# Nanobody substitutions against a PucR family transcriptional regulator

The target was a PucR family transcriptional regulator from an unclassified Streptomyces.

Target sequence: MPGITDEQAFKEAATRVVDLVFTDDDAYLDALPESVESAIATPLAEVYLALEEGRPLERLDRAVRLLVDVAGGVMSEMPPELADLLRELRFAGRGRT

Starting nanobody sequence: EVQLVESGGGLVQPGGSLRLSCAASGFTRSYIYMSWVRQAPGKGLEWIGEIARYGGPEYNPSLKSLVTISRDNSKNTLYLQMNSLRAEDTATYYCTALRISIGGGGRSITYWGQGTTVTVSS

Computed backbone of the complex, before any changes:
């Protein structure tokens, strides 16, 4: 697939998590167990904001590192599709400085 | 519809304290951040600080010793406690809320209240 970079793949992995969780009607957030929401909602909002145009990649790196760290503590409590996307995001962020 | 209504402004003497409130309605859980911003007469906007729905406040370093931000999620209310007020703290104080919304074009939206005026004068 020509044209895709490691940076682009990383951003796409982060975007998939954001798109799953932050819906216009909050339906996904409302359905999450409170333990999961309280752990990940703020770090995930930081990931969303770091994806905005013109932001340094360093901000996305920091936001994702925090998100993956806190999600690890609640992985068994979250819906499987969210857990899968977070694992993919963790892998896409491997080795980034 | 989202509404932010600030209150608690008024006239206060130098060295005094004041507590501002921001009552929010129409909120859902996707409003993760709320903040305080002020604008002194003839000046630009100055960020005071913000607080996440889940987490503690962050402050403008130049104001950190003078202010305390707190949030009551059960009442959808944001607070700003200001101490040791000076004439330069005279300003209109605004509450803001950041909505994170993902649709086909996904974007964040910042909502602003009408402001409450604080005048520090003897």
């Amino acid at each position: 697939m020509p044209g895709i970079t490691d940076e682009q793949a990383f951003k796409e992995a982060a975007t998939r998590v954001v798109d799953l969780v932050f819906t216009d009607d909050d339906a996904y957030l409302d359905a999450l167990p409170e333990s999961v929401e309280s752990a990940i909602a703020t770090p995930l909002a930081e990931v969303y904001l770091a994806l905005e145009e013109g932001r340094p990649l360093e901000r996305l790196d920091r936001a994702v590192r925090l998100l993956v760290d806190v999600a690890g503590g609640v992985m068994s409590e979250m819906p499987p599709e969210l857990a899968d996307l977070l694992r993919e995001l963790r892998f896409a962020g491997r080795g980034r400085t | 519809e989202v509404q932010l209504v600030e209150s608690g402004g008024g006239l206060v003497q130098p060295g005094g304290s004041l507590r501002l409130s921001c009552a929010a309605s129409g909120f859902t859980r996707s409003y993760i951040y709320m903040s305080w911003v002020r604008q002194a007469p003839g000046k630009g906007l100055e960020w005071i600080g913000e607080i996440a729905r889940y987490g503690g406040p962050e402050y403008n370093p130049s104001l950190k010793s003078l202010v305390t931000i707190s949030r009551d999620n059960s009442k959808n209310t944001l607070y700003l406690q200001m101490n040791s007020l000076r004439a330069e703290d005279t300003a209109t104080y605004y509450c803001t809320a950041l909505r994170i919304s993902i649709g086909g074009g996904g974007r964040s939206i910042t909502y602003w209240g009408q402001g409450t005026t604080v005048t520090v004068s003897s």

All structures and binding outcomes were computed rather than measured.

## 1. Y54F

Binder Y54, in CDR2 (numbered sequentially along the chain), packed against target E37, S38 and A41 and made a backbone hydrogen bond to T42. Y54F was predicted to be a wash, and the starting design remained the running best. F54 kept these contacts, suggesting that the hydroxyl contributed little.

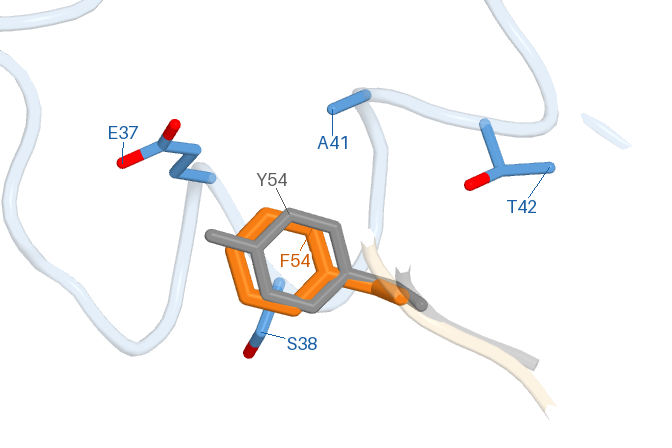
Y54F, with the old side chain in gray, the new one in orange and target E37, S38, A41 and T42 in blue. Throughout, dashed lines are the polar contacts of just the one model drawn; the text counts only contacts that most of the models share.

## 2. I100T

In CDR3, binder I100 rested against target F22, A45 and Y48. The I100T variant showed poorer predicted binding and was dropped. It could not be placed reliably on the target; a smaller, polar side chain probably suited this hydrophobic patch less well.

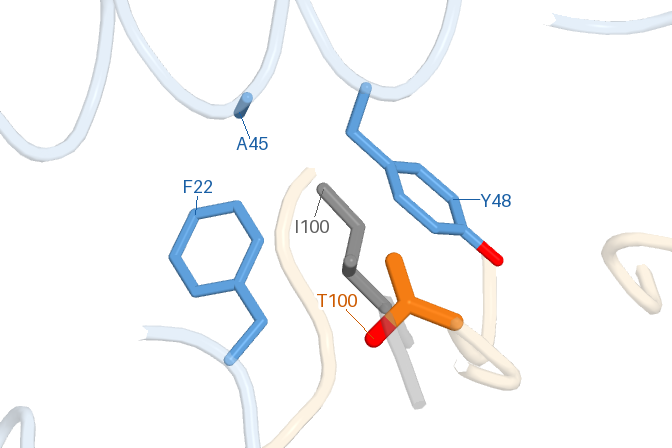
I100T with target F22, A45 and Y48.

## 3. Y33F+I100V

Binder Y33, in CDR1, hydrogen-bonded to target E46 and packed against E46 and L49, while I100 occupied the hydrophobic patch. In the Y33F+I100V variant, the binder's modelled hold was weaker, and neither substitution was kept. The bound arrangement was uncertain. Losing the hydroxyl, shortening the aliphatic side chain, or both could have been responsible.

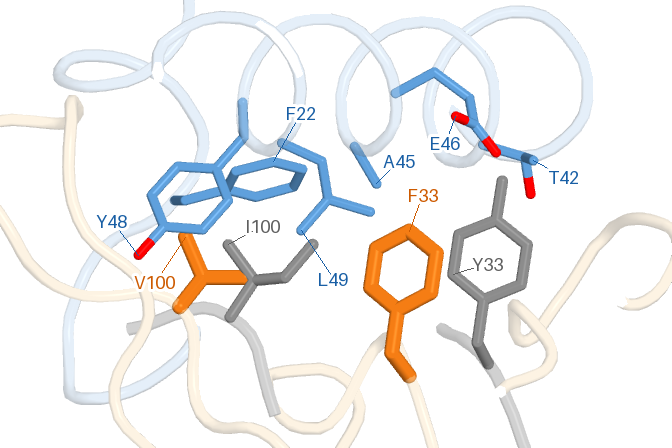
Y33F+I100V with target F22, A45, E46, Y48 and L49.

## 4. Y54N+I102V

Binder Y54 lay along target E37, S38 and A41, and I102, in CDR3, touched target V18 and Y48. Y54N+I102V was a predicted improvement and became the running best. N54 retained only packing with S38, but V102 added target D19 and F22, including a backbone-to-backbone hydrogen bond with F22. The shorter valine may have let CDR3 settle closer, although its effect was not isolated.

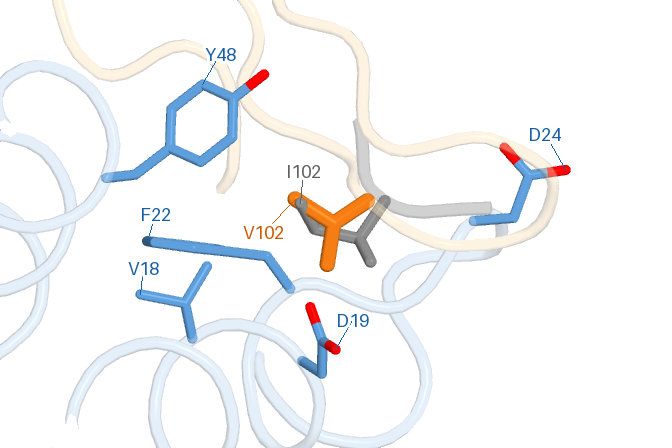
I102V with target V18, D19, F22, D24 and Y48.

## 5. N54F+S108G

Binder N54 touched target S38, while S108, in CDR3, met target Y48 through packing and a backbone hydrogen bond. The N54F+S108G variant showed far poorer predicted binding and was discarded. F54 reached target E37, S38 and T42, and G108 kept only the backbone bond. Binder R29 lost hydrogen bonds to the target backbone and I32 lost target A41, so CDR1 may have shifted.

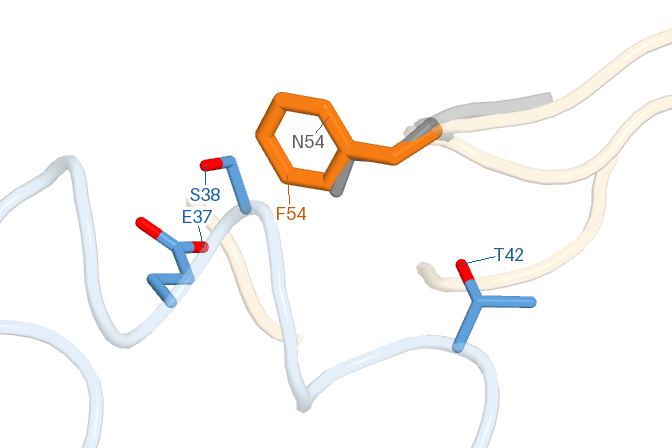
N54F with target E37, S38 and T42.

## 6. Y31L+N54F

Binder Y31, in CDR1, had no persistent target contact, and N54 touched only target S38. In the Y31L+N54F variant, the computed hold was stronger, making it the running best. F54 packed against target E37, S38 and A41 and made a backbone hydrogen bond to T42, while binder R29 gained a salt bridge to target D30. L31 also lacked a steady contact, so any contribution from it was probably indirect.

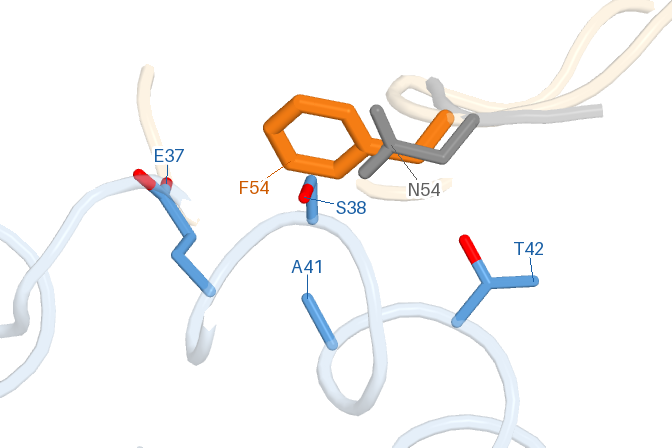
N54F with target E37, S38, A41 and T42.

## 7. R29K+F54L

Binder R29, in CDR1, formed salt bridges with target D30 and E37, and F54 covered the target helix from E37 to T42. R29K+F54L was predicted to be a large setback and was rejected. K29 preserved the salt bridges, whereas L54 only grazed the helix. Lost aromatic packing was a plausible cause, though a cost from lysine could not be excluded.

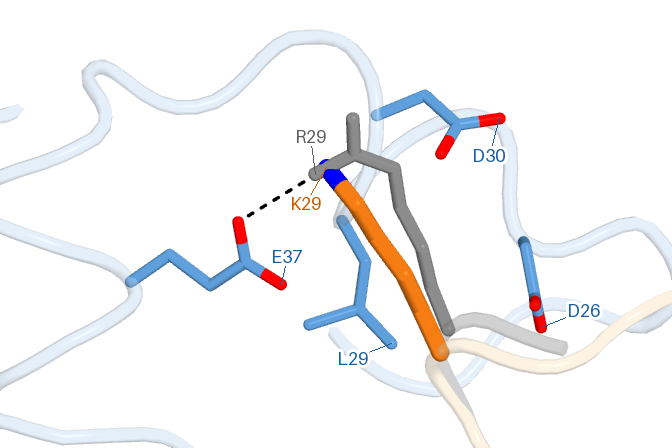
R29K with target D26, L29, D30 and E37.

## 8. F54I+G103L

Binder F54 packed against target E37, S38 and A41, and G103, in CDR3, made a backbone hydrogen bond to target D19. The F54I+G103L variant showed much poorer modelled binding and was set aside. I54 lost E37 and A41, and L103 exchanged the D19 bond for packing with target D24. Reduced helix coverage and a less flexible loop may both have mattered.

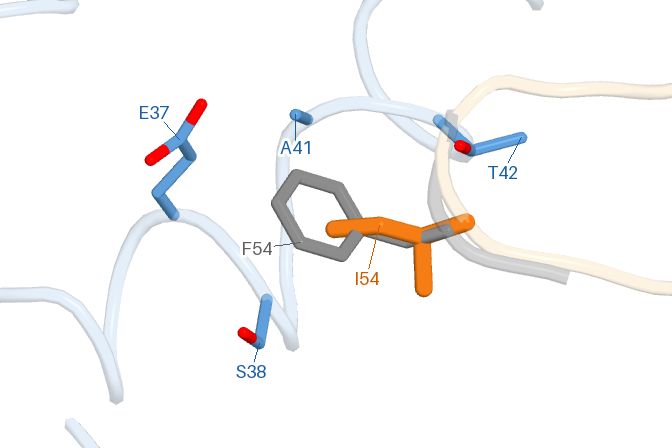
F54I with target E37, S38, A41 and T42.

## 9. F27W+L98H

Binder F27, in CDR1, lay against target D25 and D26, and L98, in CDR3, against target L49. In the F27W+L98H variant, the predicted hold was far weaker, and the running best stood. W27 retained only D25, and H98 scarcely reached L49. The bulkier indole may have fitted poorly, and polar histidine was probably an inferior partner for leucine.

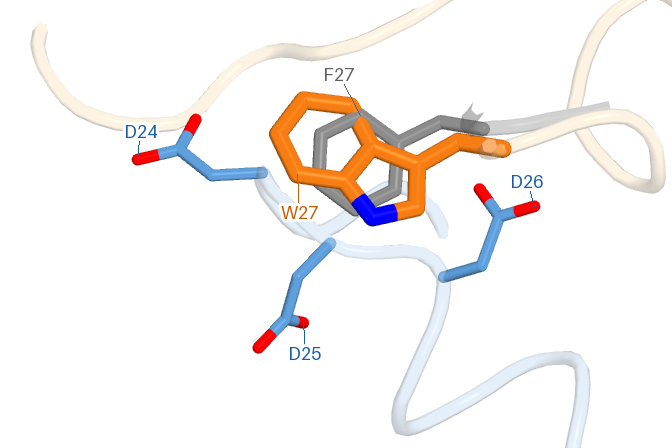
F27W with target D24, D25 and D26.

## 10. F54T+G104F

Binder F54 covered target E37, S38 and A41, while G104, in CDR3, made a backbone hydrogen bond to target D19. F54T+G104F was a major computed setback and was not retained. T54 added a hydrogen bond to target T42 but packed only against S38, and F104 found no lasting partner. The new bond apparently could not offset the combined losses.

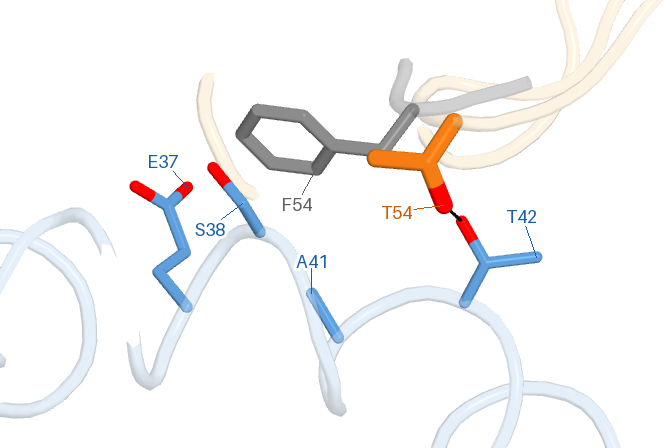
F54T with target E37, S38, A41 and T42.

## 11. S108G

In the running best, binder S108 hydrogen-bonded to target E52. The S108G variant showed better predicted binding and became the running best. G108 only brushed target Y48 and L49, but binder R107 gained packing and a salt bridge with E52, perhaps because glycine let the loop adjust. This sequence differed from the much poorer variant 5 only by Y31L, implying that position 31 mattered here without steadily touching the target.

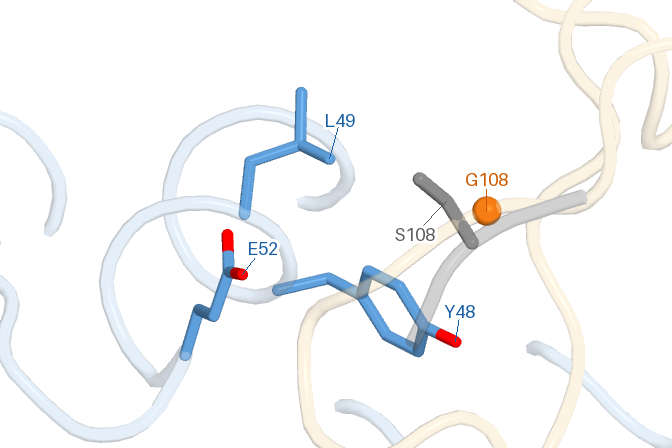
S108G with target Y48, L49 and E52.

## 12. S30F

Binder S30, in CDR1, engaged target D26 through side-chain and backbone hydrogen bonds. In the S30F variant, the expected hold was much weaker, so serine stayed. No dependable placement emerged. Phenylalanine lacked the hydroxyl and was probably too bulky beside this acidic target loop.

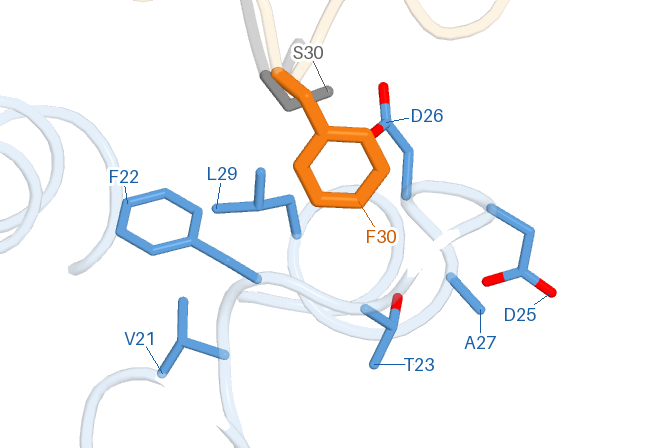
S30F laid onto the earlier design's pose, with target F22, T23, D25, D26 and L29.

## 13. I100V+V102P

Binder I100 packed against target F22, Y48 and L49; V102 touched target D19, T23 and D24 and bonded to the F22 backbone. I100V+V102P was predicted to make little difference and was not carried forward. V100 contacted target F22, A45 and Y48, while P102, lacking an amide hydrogen, lost the F22 bond and also left D19. A new hydrogen bond from binder R99 to the target T23 backbone may have compensated.

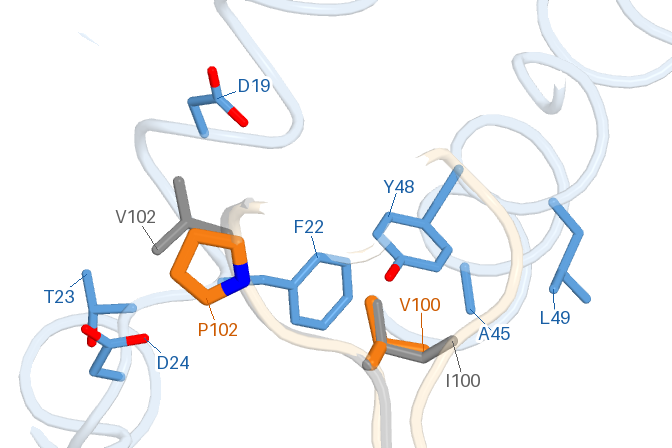
I100V+V102P with target D19, F22, T23, D24, A45, Y48 and L49.

## 14. R53Y+G105A

Binder R53, in CDR2, formed a salt bridge with target E37, and G105, in CDR3, skimmed target Y48, L51, E52 and E53. The R53Y+G105A variant showed far poorer computed binding and was dropped. Y53 hardly met E37, A105 had no stable contact, and binder I100 and S101 lost contacts with target L49 and Y48, respectively. Charge loss or CDR3 displacement could have explained the decline.

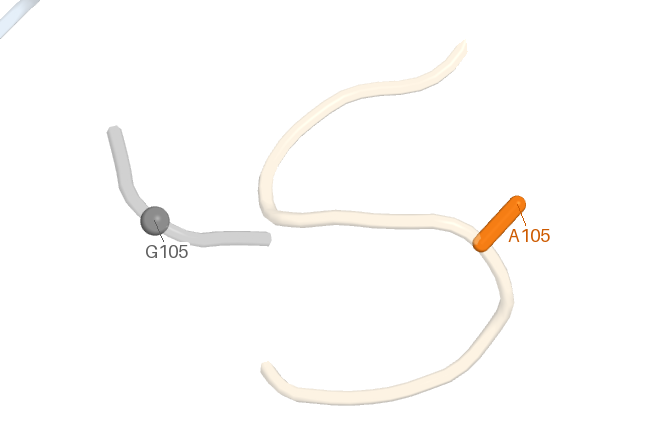
G105A, with the old binder laid onto the new pose and no target residue near enough to draw.

## 15. R29F+S101M

Binder R29 paired with target D30 and E37, and S101, in CDR3, made a backbone hydrogen bond to target Y48. In the R29F+S101M variant, the modelled hold was far weaker, and neither substitution was adopted. F29 packed against target D26, L29 and D30 without salt bridges. M101 kept its bond and reached target D24, while binder V102 lost target T23 and D24. The added packing probably could not replace what was lost.

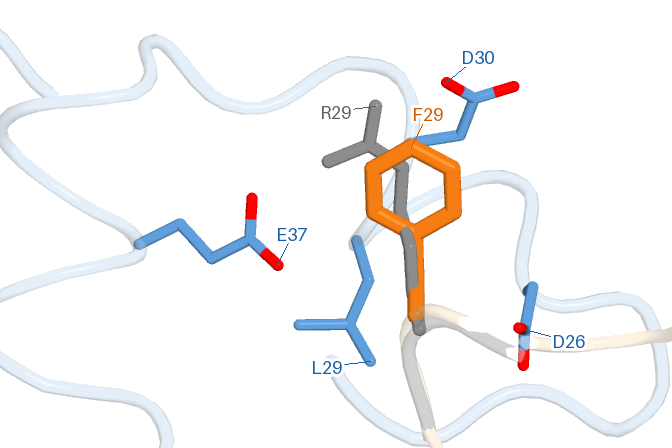
R29F with target D26, L29, D30 and E37.

## 16. R99T

Binder R99, in CDR3, formed a salt bridge with target D26 and a hydrogen bond to the D24 backbone. R99T was predicted to be a severe setback, so arginine was retained. The variant's position on the target was uncertain; short, neutral threonine presumably offered neither the reach nor the charge this loop favored.

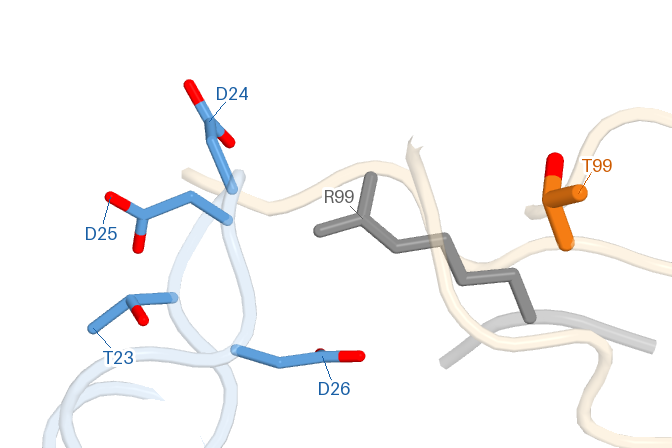
R99T with target T23, D24, D25 and D26.

## 17. R53L+F54Y

Binder R53 paired with target E37, beside the packing of F54 on the same target helix. The R53L+F54Y variant showed much poorer predicted binding and was rejected. Y54 preserved the ring's contacts, whereas L53 only grazed target E37 and T42. Because tyrosine and phenylalanine had been interchangeable in variant 1, the lost salt bridge was the likelier cause.

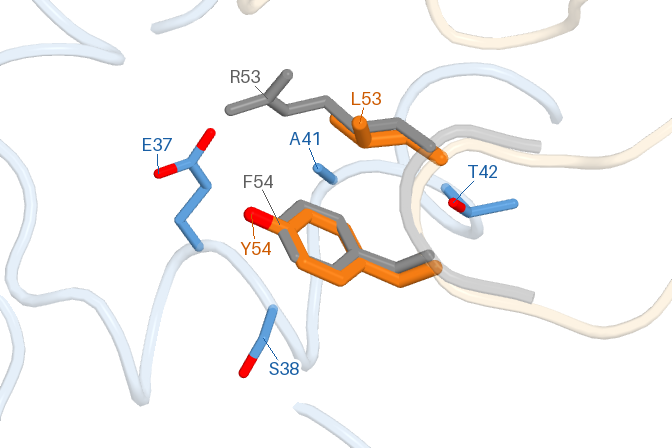
R53L+F54Y with target E37, S38, A41 and T42.

## 18. R29I+Y33H

Binder R29 bridged target D30 and E37, and Y33 hydrogen-bonded to target E46. In the R29I+Y33H variant, the computed hold was far weaker, leaving the running best unchanged. New contacts could not be assigned with confidence. Isoleucine removed a complementary charge and histidine may have fallen short of E46, but these effects were not separated.

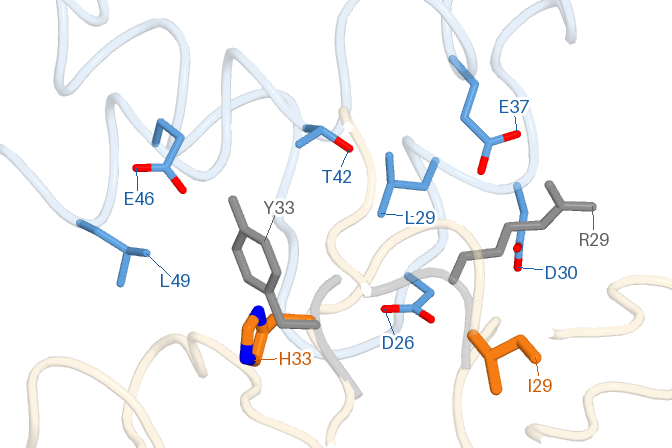
R29I+Y33H laid onto the earlier design's pose, with target D26, D30, E37, E46 and L49.

## Best design and target preferences

The best design was variant 11, which carried Y31L+Y54F+I102V+S108G relative to the start. Its predicted binding was far better than that of the starting design, and its interface was modelled with confidence.

Final sequence: EVQLVESGGGLVQPGGSLRLSCAASGFTRSLIYMSWVRQAPGKGLEWIGEIARFGGPEYNPSLKSLVTISRDNSKNTLYLQMNSLRAEDTATYYCTALRISVGGGGRGITYWGQGTTVTVSS

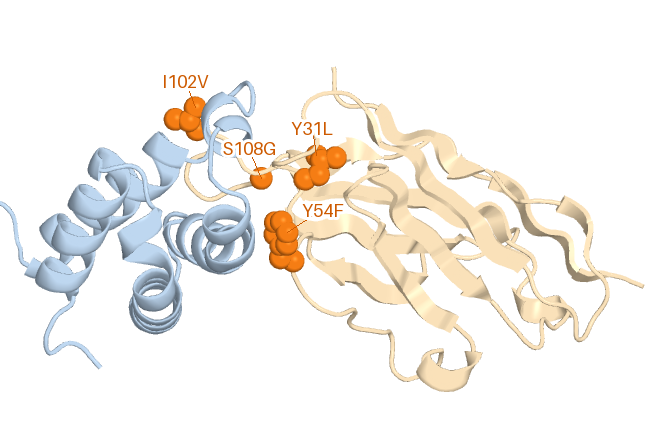
The final complex, with the target in pale blue, the binder in pale orange and side chains differing from the start as orange spheres.

The predictions favored positive charge facing the target's acidic residues: binder R29 at target D30 and E37, R53 at E37, R99 at D26, and R107 at E52. They also favored hydroxyl groups on binder S30 and Y33, directed at target D26 and E46.

The preferred packing placed aliphatic binder I32, L98 and I100 on the patch formed by target F22, A45, Y48 and L49, binder F27 against target D25 and D26, and an aromatic ring at binder position 54 along target E37, S38 and A41. Compact V102, flexible G108 and, apparently indirectly, L31 completed the favored binder.

The predictions disfavored threonine at binder position 99 or 100 and a bulky ring at 30. Replacing R29 or R53, putting an aliphatic residue or threonine at 54, and enlarging the glycines at 103 to 105 also accompanied large predicted losses, although each was tested only alongside another substitution.